# Nanobody replacements against bacteriophage CII protein

The target is bacteriophage CII protein from Sphingomonadales.

Target sequence: MLPKNGSKLPGANRPKEDEYLAAIREALRQELGGHGGATKTIMRWTGASDRTARNWMSGAAGPSGYHLICLARESNAVLAAMLAMSGRTELALSADVHAVEVALAKAAGALEVLKRQRTGRTKI

Starting nanobody, numbered sequentially along the chain: EVQLVESGGGLVQPGRSLTLSCAASGFSVATSITGWYRQAPGKQRELVAAIFLSIENYADSVKGRFTISRDNAKNSIYLQMNSLRPEDTALYYCAAFDVNTKGSYWGQGTQVTVSS

Predicted structure:
């Protein structure tokens, strides 16, 4: 059987950017609280600057794809938010969450290699 | 001990409403992904609705008719099912994933039957 169910994601529309910013802020606050140590933990997890980490915690900006993967690798709350925003909460509600964590770790490693290649080779 | 206990199922006529409840113990719904699955005879189990933090997800077949909600003080989740149709007939399961402990939990299910 060819494409049988090209079912669209729940909600019919992609999440809006402000919903993304709020979801990441809320997930980070659930994981780390609003305490002063949260920013330093985010910096350690992602390699991002202090200003960038503060912007994520406040919702003023959202993480890039690479940083989002780094956060999801370290924070189940961020991973859960990603799954919820992508309409894939069944993965989190099943016993397959460990398999998703392993896949994210592999993806984070590949993205780090690509990031180093881009920044080292493209004169950015 | 972790438990999820569903209630509120029953036999209803098409077009009527039901509210399903799921009381959780042993973990916090406030910091968990929680939701409802259903399984009709001879069909695969499907996600009906889920909630995490401020994010709600719905299957296309129920969007606009069903509403998931959470009451953190009662440690419970609910499914308001309006405009019920015969195809909504299924065993409805409450499910949760506690992001802090990585535990997955399921209730035993509550039957919803929509028939004339």
């Amino acid at each position: 059987m060819l494409p049988k169910n090209g079912s669209k994601l729940p909600g019919a529309n992609r999440p809006k950017e402000d919903e993304y910013l709020a979801a990441i802020r809320e997930a980070l606050r659930q994981e780390l609280g609003g305490h002063g140590g949260a920013t330093k933990t985010i910096m350690r997890w992602t390699g991002a600057s202090d200003r960038t980490a503060r912007n994520w915690m406040s919702g003023a900006a959202g993480p890039s794809g690479y940083h989002l993967i780094c956060l999801a690798r370290e924070s189940n709350a961020v991973l859960a938010a990603m799954l919820a925003m992508s309409g894939r909460t069944e993965l989190a509600l099943s016993a397959d969450v460990h398999a998703v964590e392993v896949a994210l770790a592999k993806a984070a490693g590949a993205l780090e290699v690509l990031k180093r290649q881009r920044t080292g080779r493209t004169k950015i | 001990e972790v438990q999820l206990v569903e209630s509120g199922g029953g036999l209803v006529q098409p077009g009527r409403s039901l509210t399903l409840s799921c009381a959780a113990s042993g973990f916090s719904v406030a910091t968990s992904i929680t939701g409802w699955y259903r399984q009709a005879p001879g069909k695969q189990r499907e996600l009906v609705a889920a909630i995490f933090l401020s994010i709600e997800n719905y299957a296309d077949s129920v969007k606009g008719r069903f509403t998931i909600s959470r009451d953190n003080a009662k440690n419970s989740i609910y499914l308001q099912m309006n405009s019920l149709r015969p195809e909504d007939t299924a065993l409805y399961y409450c499910a949760a994933f506690d992001v802090n402990t990585k535990g997955s939990y399921w209730g035993q299910g509550t039957q919803v039957t929509v028939s004339s």

All structures and binding effects described here come from computation, not from measurement.

## The CDR2 side of the binder

Round 1. What does Y58A do in the binder's CDR2?

Prediction: It scores below the starting design, which remains the reference, the best design so far. Neither version has a reliable placement on the target, so contacts cannot explain the cost of removing the ring.

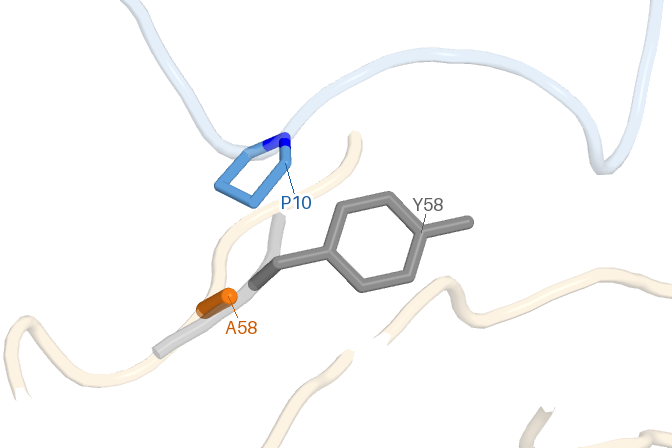
Y58A near target Pro10, with the old side chain gray, the new one orange and target residues blue. The close-ups each come from a single predicted structure, whose polar contacts are dashed; the text follows the consensus of the predictions, so the two can differ.

Round 2. How do I55D in CDR2 and S104F in CDR3 fare together?

Prediction: Their predicted effect is negative. One replacement adds a charge and the other a ring, but the binder's position remains uncertain, and neither can be blamed individually.

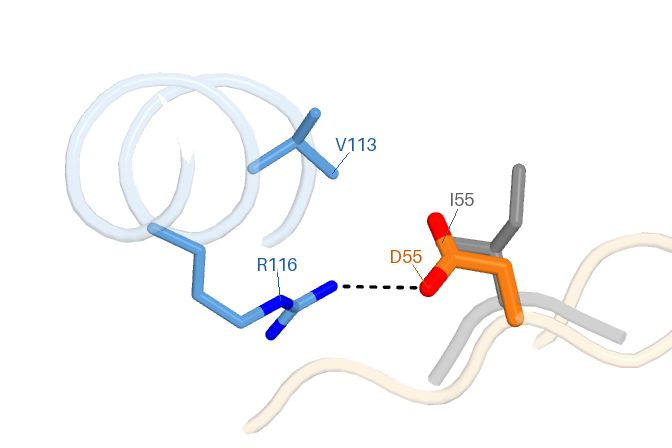
I55D near target Val113 and Arg116, with the old binder laid onto the new pose.

Round 3. What follows from L53V in CDR2?

Prediction: The design scores below the reference, so Leu53 stays. Valine is shorter and branches closer to the backbone, but without a dependable model of either complex the cause is unclear.

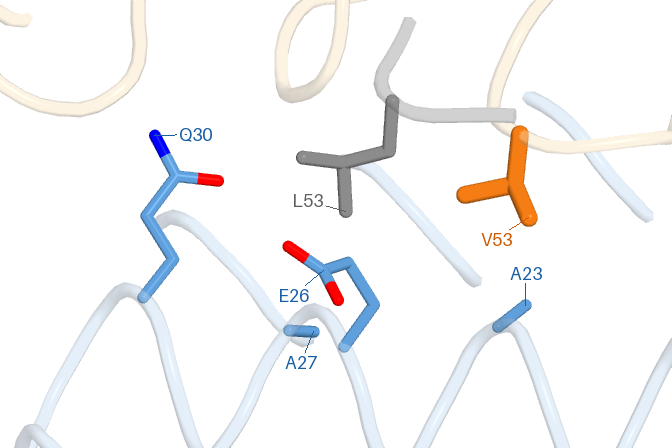
L53V with target Ala23, Glu26, Ala27 and Gln30.

Round 4. What happens when F52Y adds a hydroxyl to a CDR2 ring?

Prediction: The effect is positive, and this design becomes the reference. The binder now has a credible placement. Its Tyr52 lies against Ala80, Ala81 and Ala84 on a target helix and hydrogen-bonds to target Gln30 and the backbone of Ala77. The small alanines plausibly leave room for a flat ring, while the hydroxyl offers bonds that phenylalanine cannot.

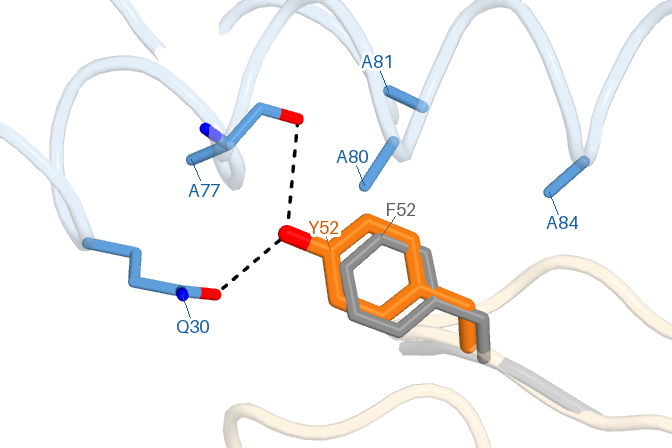
F52Y with target Gln30, Ala77, Ala80, Ala81 and Ala84.

## Around target Gln30 and Ala92

Round 5. What comes of pairing S54N in CDR2 with F97M in CDR3?

Prediction: The pair scores about level with the reference and is not kept. Binder Ser54 hydrogen-bonds to target Glu26, whereas Asn54 bonds to the backbone of Glu19 and touches Ala23. Binder Met97 meets target Ala92 as phenylalanine does. The binder shifts: its Ile55 gains contact with target Ala81, and target Thr89 trades packing with Ile33 for a hydrogen bond with Asn57. These changes may offset one another.

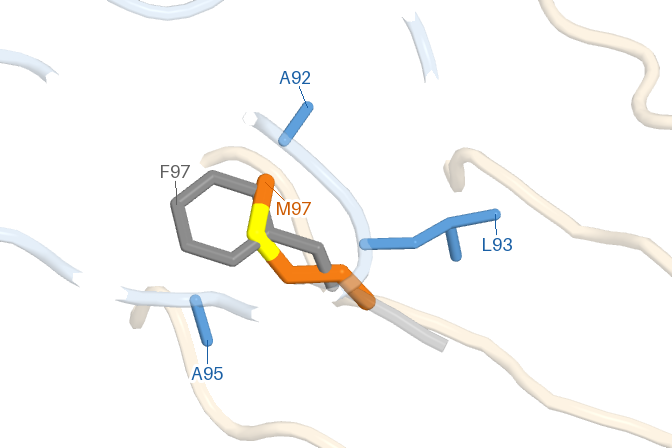
F97M with target Ala92, Leu93 and Ala95.

Round 6. How does the binder respond to Y52L?

Prediction: It scores far below the reference. Leucine is hydrophobic but has neither the ring that covers the target's alanines nor a hydroxyl for Gln30, and the complex can no longer be modelled reliably. Hydrophobicity alone seems insufficient here.

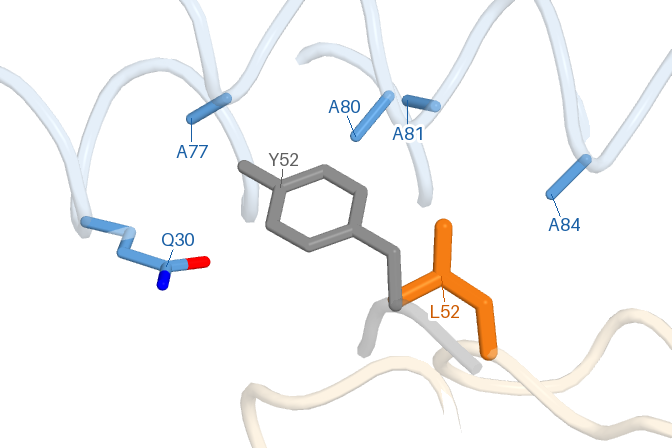
Y52L with target Gln30, Ala77, Ala80, Ala81 and Ala84.

Round 7. What is the effect of T31K in CDR1?

Prediction: It is roughly neutral, and Thr31 stays. Both residues rest against target Gln30, although the lysine version lacks threonine's backbone hydrogen bond to it. That bond appears to matter little.

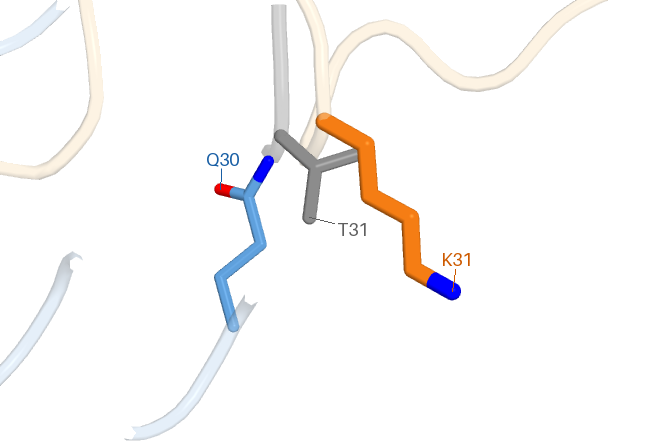
T31K beside target Gln30.

Round 8. Where does F97Y leave the design?

Prediction: It scores above the reference and takes its place. Binder Tyr97 keeps the contact with target Ala92 and adds a hydrogen bond to Asn76. Elsewhere, binder Asn100 bonds to target Gln30 and binder Lys102 reaches Asn76, while Tyr52 loses its bond to the target's Ala77 backbone. A ring with a polar tip seems to suit a site offering both a methyl group and an amide.

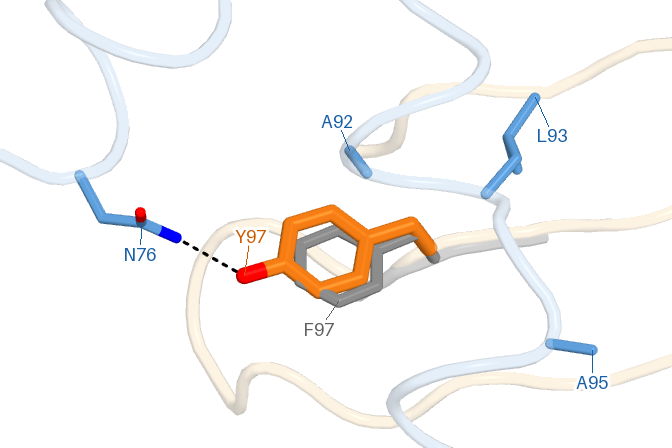
F97Y with target Asn76, Ala92, Leu93 and Ala95.

Round 9. What does T31K do with Tyr97 in place?

Prediction: The score is essentially unchanged, and the replacement is not adopted. This time binder Lys31 retains both the packing and the backbone hydrogen bond with target Gln30, so lysine is tolerated with or without that bond.

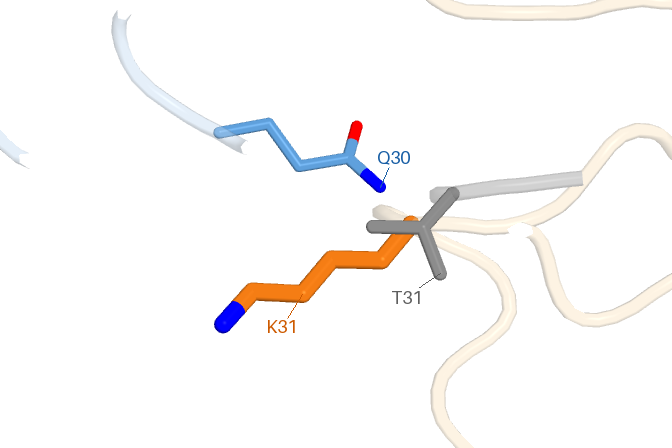
T31K with target Gln30.

## CDR3 and the target helices

Round 10. What happens with N100F?

Prediction: The effect is strongly negative. Binder Phe100 lies against target Gln30 and Glu31, giving up asparagine's hydrogen bond to Gln30. Binder Tyr52 regains its bond to the Ala77 backbone, but Ile33, Tyr97 and Val99 lose their packing with target Thr89, Ala92 and Ala80, respectively. A bulky ring at this polar spot may disturb the fit elsewhere.

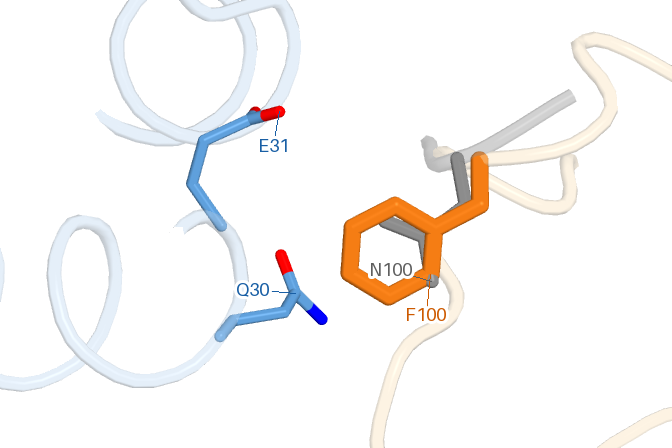
N100F with target Gln30 and Glu31.

Round 11. How does Y97L compare with the reference?

Prediction: It scores below it. Binder Leu97 only grazes target Ala92 and Leu93, and the bond to Asn76 disappears. Binder Ile33 and Tyr52 lose contact with target Thr89 and Ala84, respectively, and Asn100 loses its bond to Gln30. New contacts from Tyr52 to target Gln30 and Ala77, and from Asn57 to Thr89, apparently do not make up for tyrosine's reach and hydroxyl.

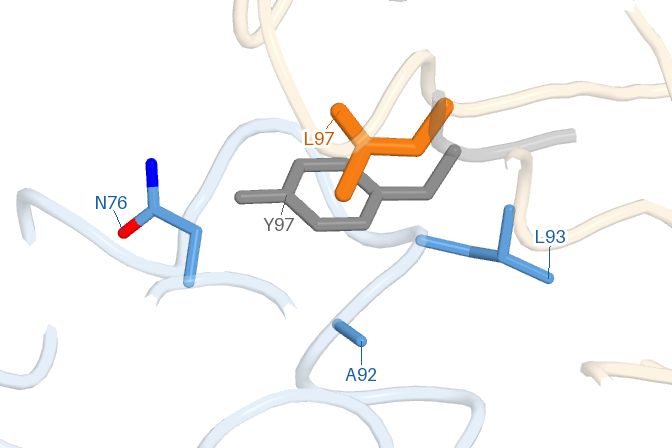
Y97L with target Asn76, Ala92 and Leu93.

Round 12. What results from V99Q?

Prediction: The design falls far below the reference. Binder Val99 nestles against target Asn76, Ala77 and Ala80, with its backbone hydrogen-bonded to Asn76. With glutamine, no trustworthy placement emerges. A longer, polar side chain probably fits poorly where compact valine sits close to the helix.

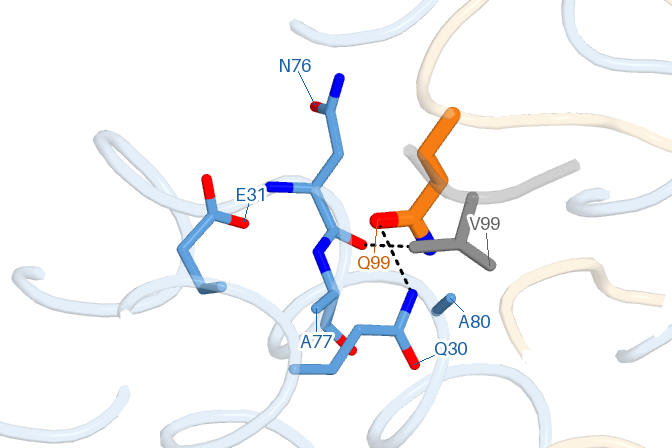
V99Q with target Gln30, Glu31, Asn76, Ala77 and Ala80.

## CDR2 and the target's alanines

Round 13. What does Y52S do?

Prediction: It has a large negative effect. Serine keeps a hydroxyl, but is probably too short to reach target Gln30 or cover Ala80, Ala81 and Ala84 as tyrosine does. As with phenylalanine and leucine, the binder's placement is uncertain, suggesting that this position needs ring and hydroxyl together.

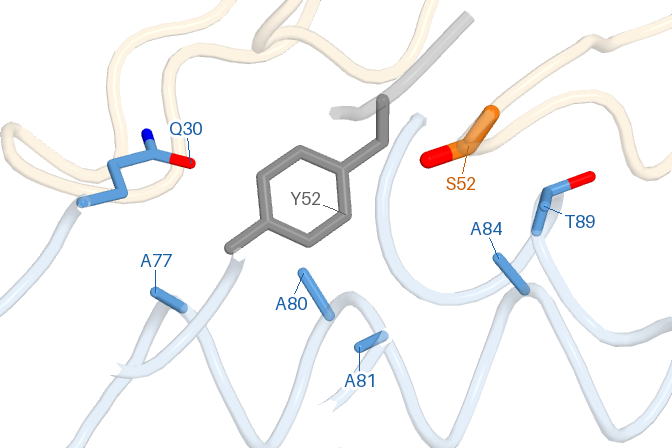
Y52S with target Gln30, Ala77, Ala80, Ala81, Ala84 and Thr89.

Round 14. How does I55W fare?

Prediction: This replacement scores below the reference. Binder Ile55 touches target Ala23, Ala84 and Met85. Tryptophan keeps the last two but exchanges Ala23 for Pro15 and Glu19. The binder shifts, and its Asn57 meets target Gly87 in a loop. The large ring may gain its reach at the expense of the overall fit.

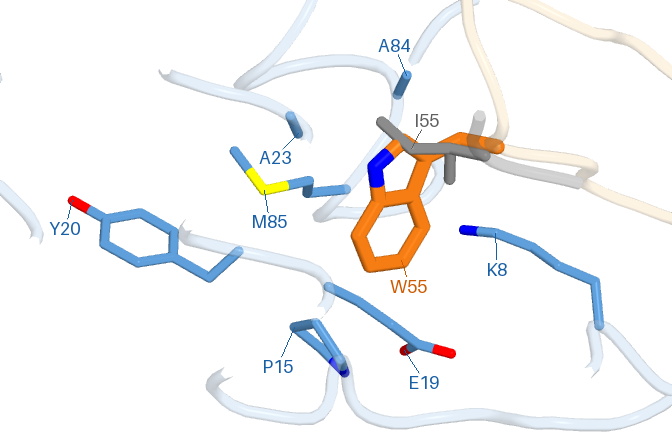
I55W with target residues including Pro15, Glu19, Ala23, Ala84 and Met85.

## CDR1 and CDR3 near target Gln30

Round 15. What happens when T31K is combined with N100P?

Prediction: The pair scores above the reference, and both replacements are carried forward. Binder Lys31 still touches target Gln30 and Pro100 just brushes it, but both positions lose their hydrogen bonds to it, so the contacts do not explain the gain. Since T31K alone is neutral on the same reference, proline or its combination with lysine is the likely source. Proline may help by restricting the shape of CDR3.

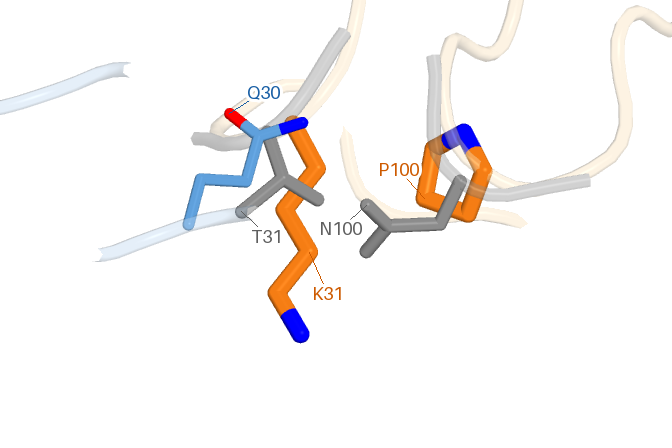
T31K and N100P with target Gln30.

Round 16. What does S32A change in CDR1?

Prediction: The effect is negligible, so the reference keeps Ser32. Neither side chain makes lasting contact with the target, which fits the lack of change.

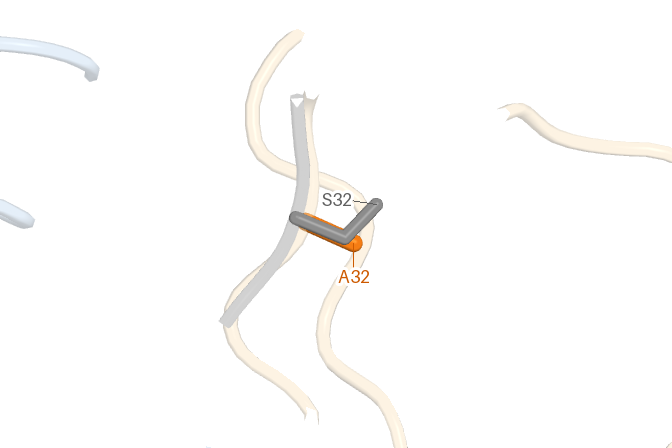
S32A, with no target residue close enough to be drawn.

## The whole interface

The best design overall comes from round 15 and carries T31K, F52Y, F97Y and N100P. It scores far above the starting design, and its interface is predicted with moderate confidence.

Final sequence: EVQLVESGGGLVQPGRSLTLSCAASGFSVAKSITGWYRQAPGKQRELVAAIYLSIENYADSVKGRFTISRDNAKNSIYLQMNSLRPEDTALYYCAAYDVPTKGSYWGQGTQVTVSS

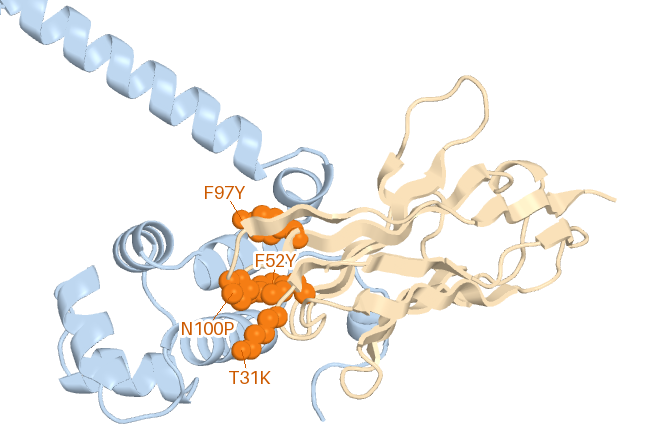
The final complex, with the target pale blue, the binder pale orange and side chains that differ from the start as orange spheres.

The predictions favor a binder that covers the target's alanine-rich helical surface and hydrogen-bonds to nearby amides. Tyrosine does both at two positions: binder Tyr52 covers target Ala80, Ala81 and Ala84 while bonding to Gln30, and Tyr97 meets target Ala92 and Val97 while bonding to Asn76.

Around them, the predictions favor aliphatic side chains of modest size: binder Val99 against target Asn76, Ala77 and Ala80, Ile55 against Ala23, Ala84 and Met85, and Leu53 against Glu26 and Ala27. Proline is favored at binder position 100, at least alongside Lys31.

In the final model, binder Ile33, Tyr37, Leu47 and Ala50 add packing around target Thr89, Glu90 and Leu93. Binder Asn57 bonds to the target's Ala84 backbone, and Lys102 forms a salt bridge with target Glu101. These binder positions are never varied, so their preferences remain open.

For predicted binding, the main things to avoid are losing the ring or hydroxyl at 52, glutamine at 99 and phenylalanine at 100. Leucine at 97 and tryptophan at 55 carry smaller penalties.